VapC is a bacterial ribonuclease, typically the toxin of a toxin-antitoxin pair. The site in question was a mostly helical surface, with a hydrophobic middle and polar and charged residues around its edges.

Target sequence: MLDTSICIYVIKKRPMAFLEKFNSFERNALCVSVVTYAEMRYGVERSSSRKMNSRILDNFISRLTVFPWDADAALEYGKLRVALEKKGTPIGNMDMLIAAHALSRDCVLVTHNVREFSRIQNLRHEDWA

Starting design, an 85-residue minibinder: SEEAEKENERIVDQYQWALEYAEIFLDWAKENDPKLAKKVDKLIKEMRAILKKNGGIVTKKDLVKLRKKLKALADLIVKNAPFNQ

The binder met this surface with helix 1, helix 3 and its C-terminal loop. Every structure and outcome here was computed, and no binding was measured.

## Design 1: Trp17His/Tyr21Leu

In helix 1, Trp17 lay against the target's Phe22, Asn59, Phe60 and Arg63, and Tyr21 against its Pro15, Met16 and Ile56. With both replaced, the design ranked lower than the start. It could not be placed reliably on the target, so blaming the loss of two large rings is only an inference.

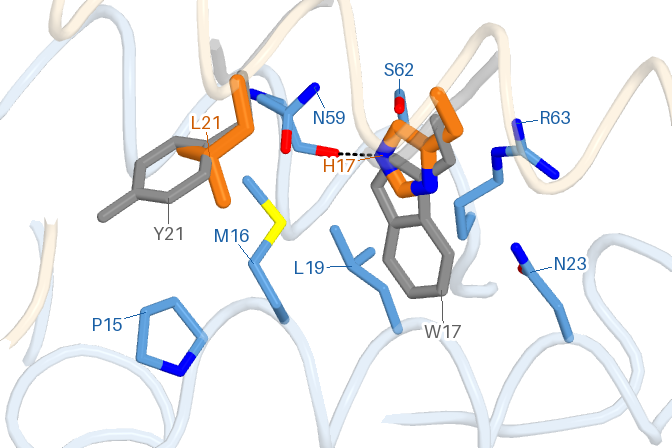
Trp17His/Tyr21Leu near target Pro15, Met16, Asn59 and Arg63, with old side chains gray, new ones orange and target residues blue. Only one of the repeated predictions is pictured each time, with dashes for its possible hydrogen bonds; the discussion ignores those that don't recur across predictions.

## Design 2: Asp13Gln/Ala18Met

On the same helix, Asp13 formed salt bridges with target Arg27 and Arg63, while Ala18 grazed target Met16 and Leu19. Predicted binding was weaker. The binding geometry was uncertain, and either the lost charge or the added bulk could have been responsible.

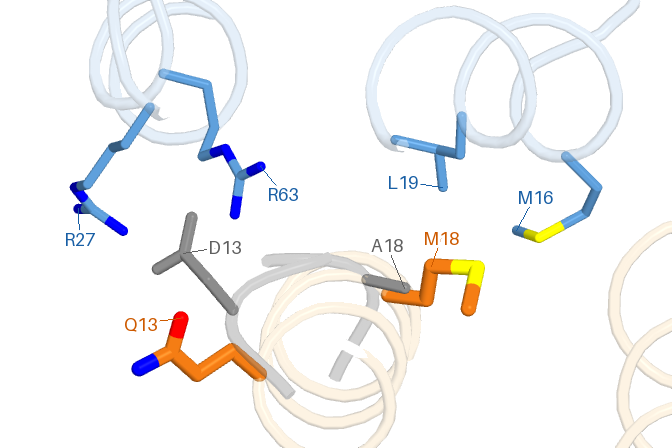
Asp13Gln/Ala18Met with target Met16, Leu19, Arg27 and Arg63.

## Design 3: Tyr21Ile

This time Tyr21, which touched target Pro15, Met16 and Ile56, was changed alone. The modelled interaction got weaker. Again no dependable placement emerged, but the result suggests that hydrophobicity alone could not replace tyrosine.

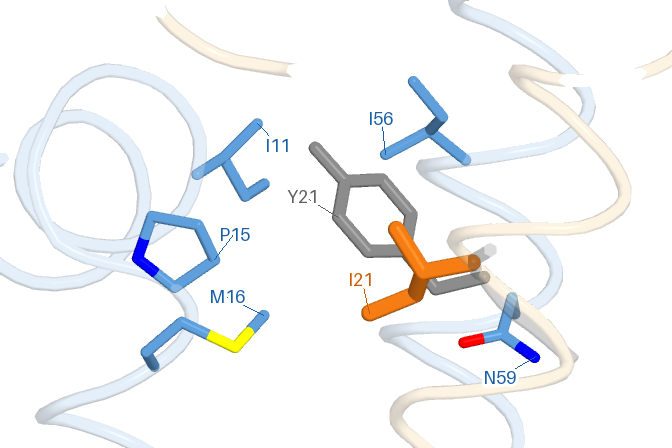
Tyr21Ile beside target Ile11, Pro15, Met16 and Ile56.

## Design 4: Phe83Ile/Gln85Met

In the C-terminal loop, Phe83 rested on target Met52 and Ile56, and Gln85 had no consistent partner. The design ranked higher and became the current lead.

Ile83 contacted target Ile11, Lys12 and Ile56, while Met85 reached target Ile11, Gly43, Val44, Asn53 and Ile56. The tail probably now served as a hydrophobic anchor, though the credit belongs to the pair.

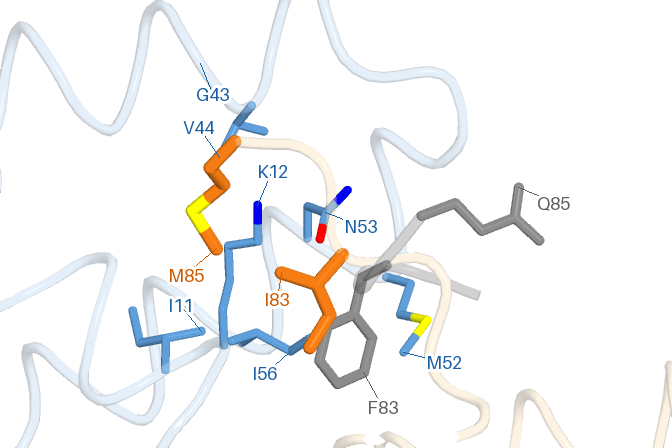
Phe83Ile/Gln85Met among target Ile11, Lys12, Val44, Met52 and Ile56.

## Design 5: Leu70Phe/Asn84Gln

Leu70 in helix 3 sat on target Met16 and Leu19, and Asn84 in the tail only brushed target Gly43, Ser47, Ser48 and Asn53. Predicted binding was stronger, and both substitutions were carried forward.

Phe70 kept the same partners. Gln84 lay against target Ser47 and hydrogen-bonded to Ser48, while its backbone bonded to target Asn53. Glutamine's extra reach may have helped, but so may the larger ring at 70.

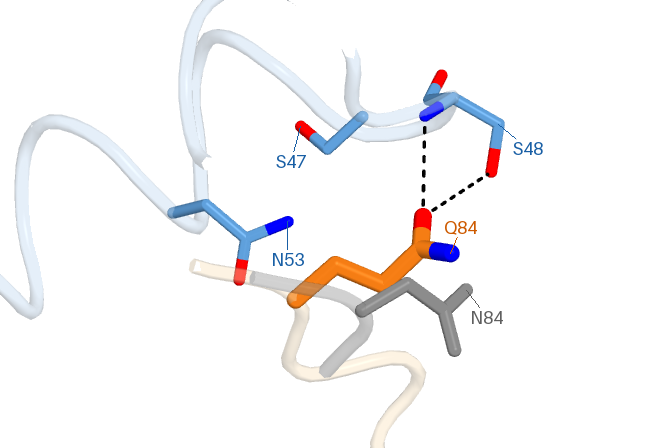
Asn84Gln with target Ser47, Ser48 and Asn53.

## Design 6: Arg67Leu

Arg67 in helix 3 touched target Met16 and formed a salt bridge with target Glu20. The leucine version was expected to be a stronger binder and became the current lead. Leu67 settled on target Leu19, and binder Arg10 and Gln14 gained contacts. Nonpolar packing apparently outweighed the salt bridge here.

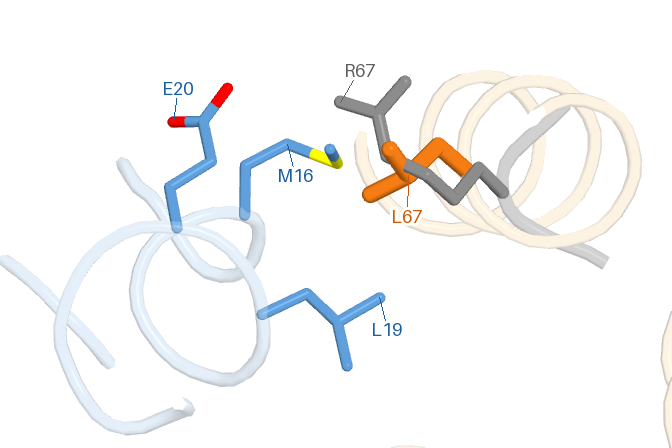
Arg67Leu near target Met16, Leu19 and Glu20.

## Design 7: Tyr21Glu

By now Tyr21 was nestled among target Ile11, Pro15, Phe18 and Ile56, with a hydrogen bond to the Ile11 backbone. Glutamate ranked far lower. It made only glancing contact with target Ile11, Ile56 and Asn59, probably because a carboxylate is costly to bury among hydrophobic residues and offers little packing surface.

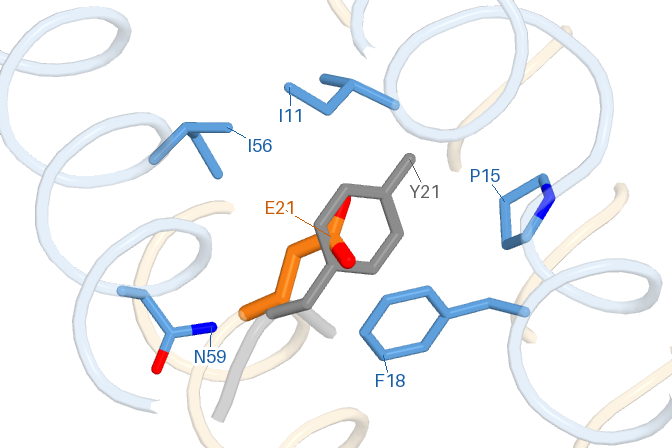
Tyr21Glu among target Ile11, Pro15, Phe18 and Ile56.

## Design 8: Lys71Thr/Ile83Ser

Lys71 in helix 3 leaned on target Met16, and Ile83 on target Ile11, Lys12 and Ile56. The modelled interaction got much weaker. Thr71 still reached Met16, but Ser83 hardly engaged the target, and nearby Met85 lost target Ile8 and Ile56. A loosened tail seems the likelier cause, although neither substitution was tested alone.

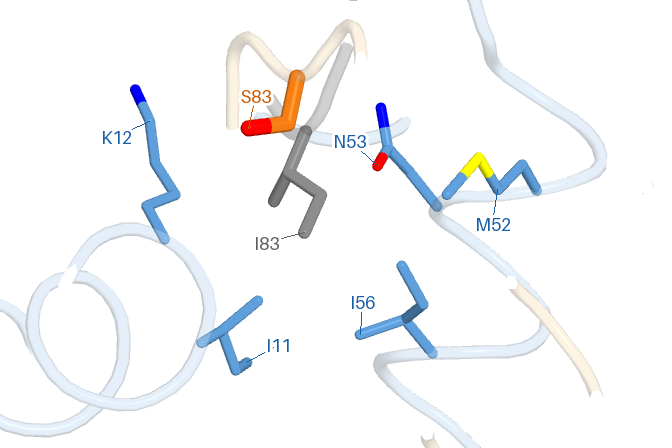
Ile83Ser with target Ile11, Lys12, Asn53 and Ile56.

## Design 9: Leu67Pro/Phe70Val

Leu67 touched target Leu19, while Phe70 covered target Pro15, Met16 and Leu19. Predicted binding was much weaker. Pro67 held no lasting contact, and Val70 no longer reached Pro15. Reduced coverage could explain this, as could proline's tendency to disrupt a helix.

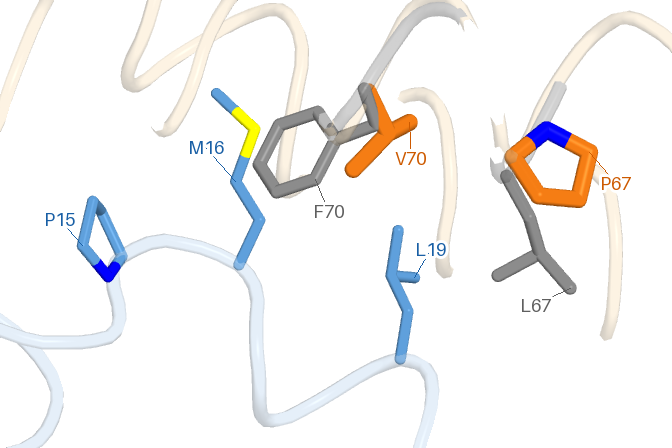
Leu67Pro/Phe70Val beside target Pro15, Met16 and Leu19.

## Design 10: Gln14Trp

Gln14 in helix 1 contacted target Asn23 and hydrogen-bonded to the backbone of target Phe25. The design ranked lower. Trp14 kept both interactions and added target Phe22, but binder Trp17, Ala18 and Tyr21 each lost a hydrophobic contact. The rigid ring may have nudged the helix out of place.

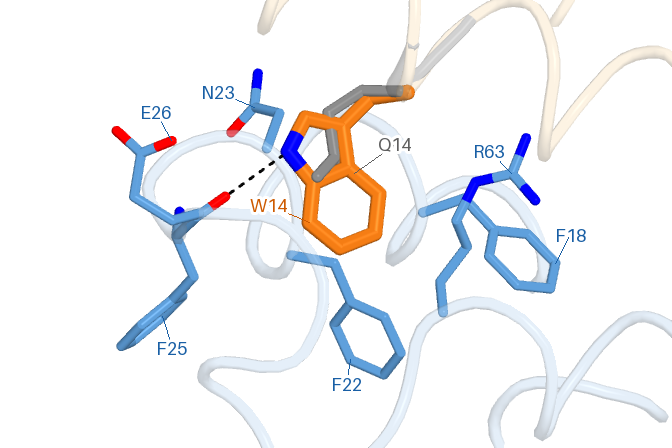
Gln14Trp near target Phe22, Asn23 and Phe25.

## Design 11: Trp17Phe/Ile24Leu

Trp17 was surrounded by target Phe18, Phe22, Asn59, Phe60, Arg63 and Leu64, with hydrogen bonds to Asn59. Two turns along, Ile24 touched target Met52, Arg55, Ile56 and Asn59. This design was expected to be a much weaker binder.

Phe17 lost Phe60, Leu64 and the hydrogen bonds, and Leu24 lost Met52. Phenylalanine is smaller and lacks the indole NH, which plausibly mattered, though the change at 24 may have contributed.

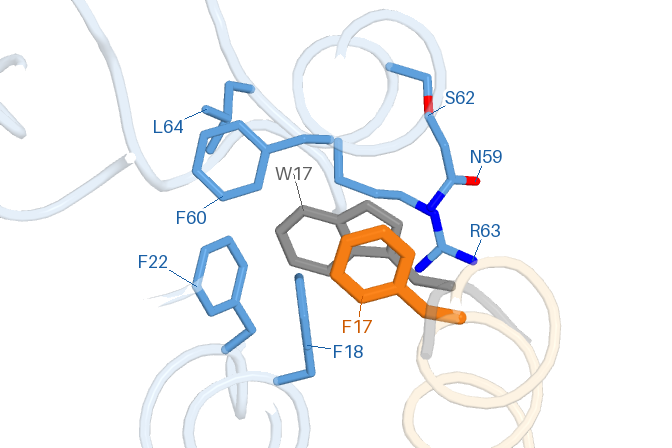
Trp17Phe among target Phe18, Phe22, Asn59, Phe60 and Leu64.

## Design 12: Asp13Glu/Ile83Phe

Asp13 paired with target Arg27 and Arg63, and Ile83 lay on target Ile11, Lys12 and Ile56. Changing both ranked far lower. Glu13 kept only the Arg27 bridge, and the restored Phe83 traded Lys12 for target Met52. Since charge and hydrophobicity were conserved, shape probably mattered at one or both positions.

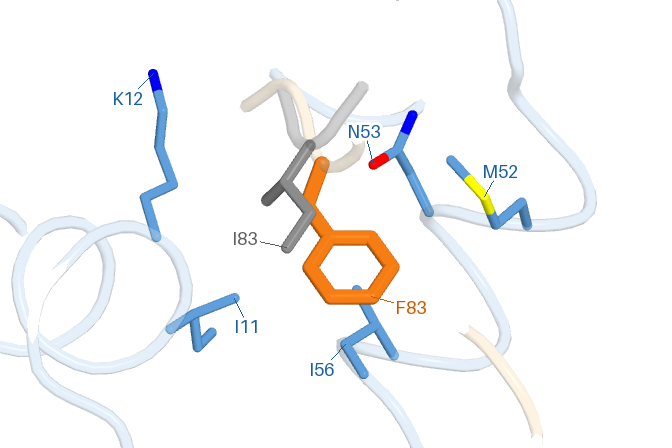
Ile83Phe with target Ile11, Lys12, Met52 and Ile56.

## Design 13: Gln14Arg

Arginine replaced Gln14, the partner of target Asn23 and Phe25. Predicted binding was essentially unchanged, and the current lead kept glutamine. Arg14 hydrogen-bonded to the backbones of target Phe22, Phe25 and Glu26, but binder Arg10 and Tyr21 each lost a contact, perhaps cancelling the gain.

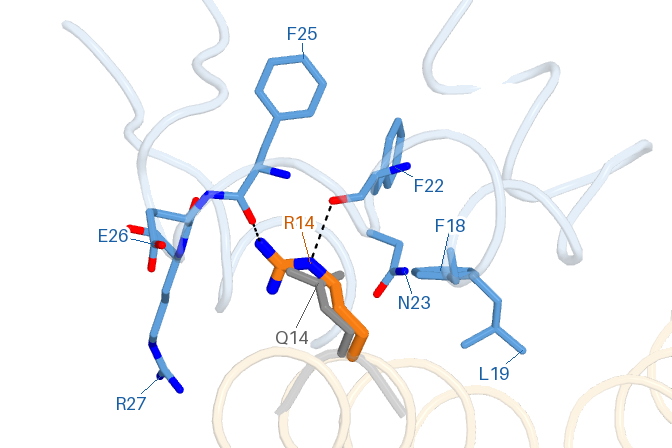
Gln14Arg near target Phe22, Asn23, Phe25 and Glu26.

## Design 14: Ala74Asp

Ala74 in helix 3 sat against target Pro15 and Met16. With aspartate, the modelled interaction became far weaker. Asp74 left both for a salt bridge with target Arg14, and contacts along helix 1 shifted. A charge probably fitted this nonpolar spot poorly and forced the binder to sit differently.

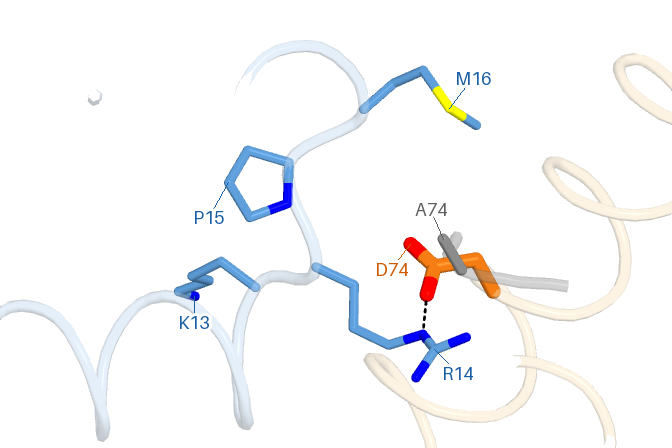
Ala74Asp beside target Lys13, Arg14, Pro15 and Met16.

## Design 15: Tyr15Arg/Glu20Asp

In binder helix 1, Tyr15 rested on target Leu19, and Glu20 formed a salt bridge with target Arg63. The design ranked much lower. Arg15 merely skimmed target Asn23, and the shorter Asp20 scarcely reached target Asn59 and Arg63. Either lost interaction could account for the drop.

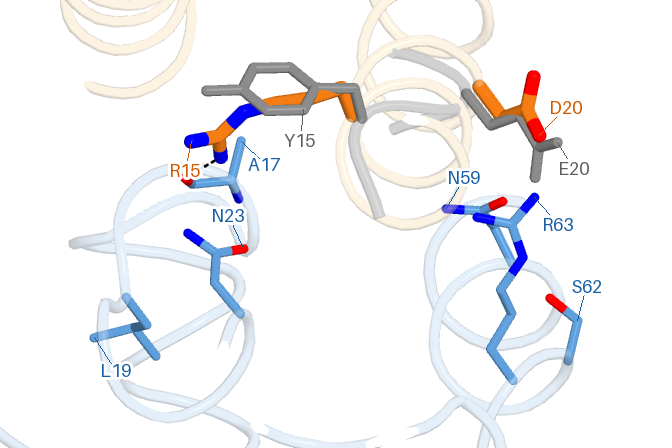
Tyr15Arg/Glu20Asp with target Leu19, Asn23, Asn59 and Arg63.

## Design 16: Leu67Arg/Val78Leu

In helix 3, Leu67 contacted target Leu19, and Val78 contacted target Lys13 and Pro15. Predicted binding was weaker. Arg67 made only marginal contacts, and although Leu78 kept valine's partners, the tail lost some packing. Undoing design 6 likely cost something, leaving the effect of Leu78 unclear.

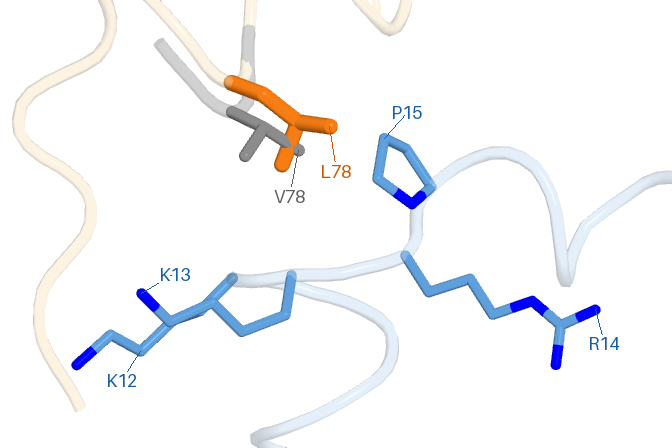
Val78Leu near target Lys12, Lys13, Arg14 and Pro15.

## Design 17: Lys71Ala/Ile83Met

Lys71 touched target Met16, and Ile83 touched target Ile11, Lys12 and Ile56. The result was expected to be a weaker binder. Both new residues kept those partners, so the local contacts do not explain it, though helix 1 lost some interactions.

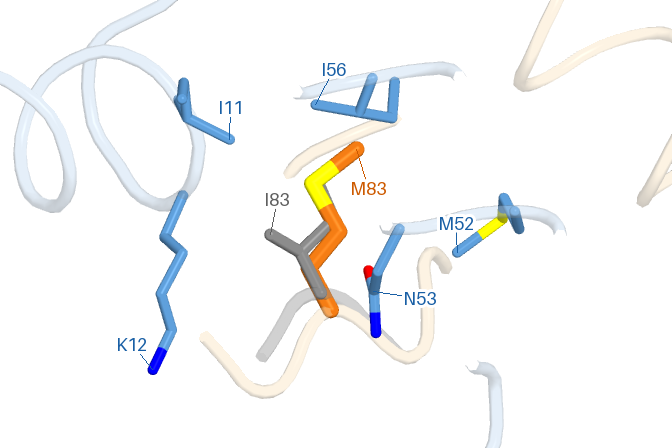
Ile83Met among target Ile11, Lys12 and Ile56.

## Design 18: Asp27Tyr/Val78Leu

Asp27 in helix 1 formed a salt bridge with target Arg55, while Val78 lay on target Lys13 and Pro15. The modelled interaction got much weaker. Tyr27 only grazed Arg55, and Leu78 kept just Lys13. The missing salt bridge is a reasonable suspect, but neither substitution was isolated.

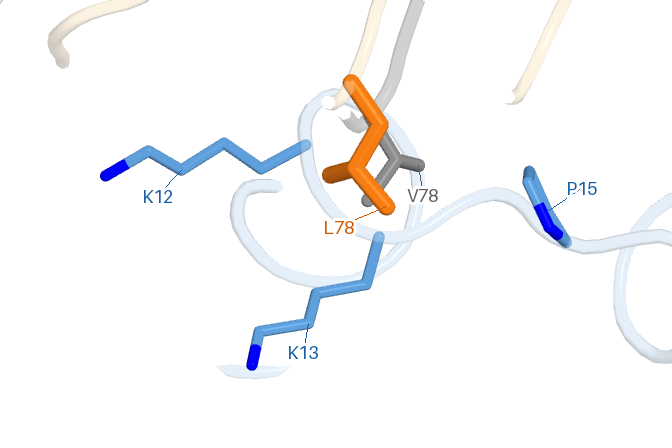
Val78Leu beside target Lys12, Lys13 and Pro15.

## The best design and what the target wants

Design 6 was the best overall, carrying Arg67Leu/Leu70Phe/Phe83Ile/Asn84Gln/Gln85Met. It ranked far higher than the start, and its interface was predicted with confidence.

Final sequence: SEEAEKENERIVDQYQWALEYAEIFLDWAKENDPKLAKKVDKLIKEMRAILKKNGGIVTKKDLVKLLKKFKALADLIVKNAPIQM

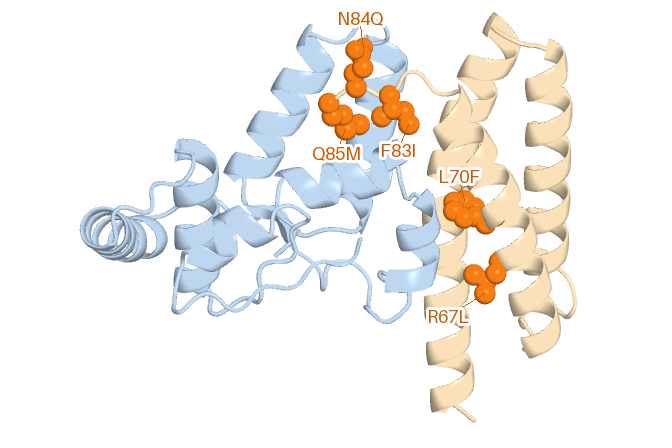
The whole final complex, with the target pale blue, the binder pale orange and side chains that differ from the start as orange spheres.

The predictions favor two large aromatics in the middle of helix 1: Trp17 among the target's Phe18, Phe22 and Phe60, and Tyr21 against its Ile11, Pro15 and Ile56. Each also hydrogen-bonded to the target backbone. Around them, the predictions favor acids that reach the target's arginines, with Asp13 facing Arg27 and Arg63, Glu20 facing Arg63, and Asp27 facing Arg55. Position 14 accepted a flexible hydrogen-bond donor, either glutamine or arginine.

On helix 3, they favor nonpolar Leu67, Phe70, Ala74 and Val78 over the target's Pro15, Met16 and Leu19. In the tail, they favor aliphatic Ile83 and Met85 against target Ile11 and Ile56, with Gln84 bonding to target Ser48. Many of these preferences, including those for the acids and the tail, rest on paired substitutions.

The predictions argue against charge at 21, 67 or 74, smaller replacements for the central aromatics, and tryptophan at 14. Proline in helix 3 and a small polar residue at 83 are probably also best avoided. A new salt bridge or hydrogen bond was no guarantee of a higher rank when existing packing was lost along with it.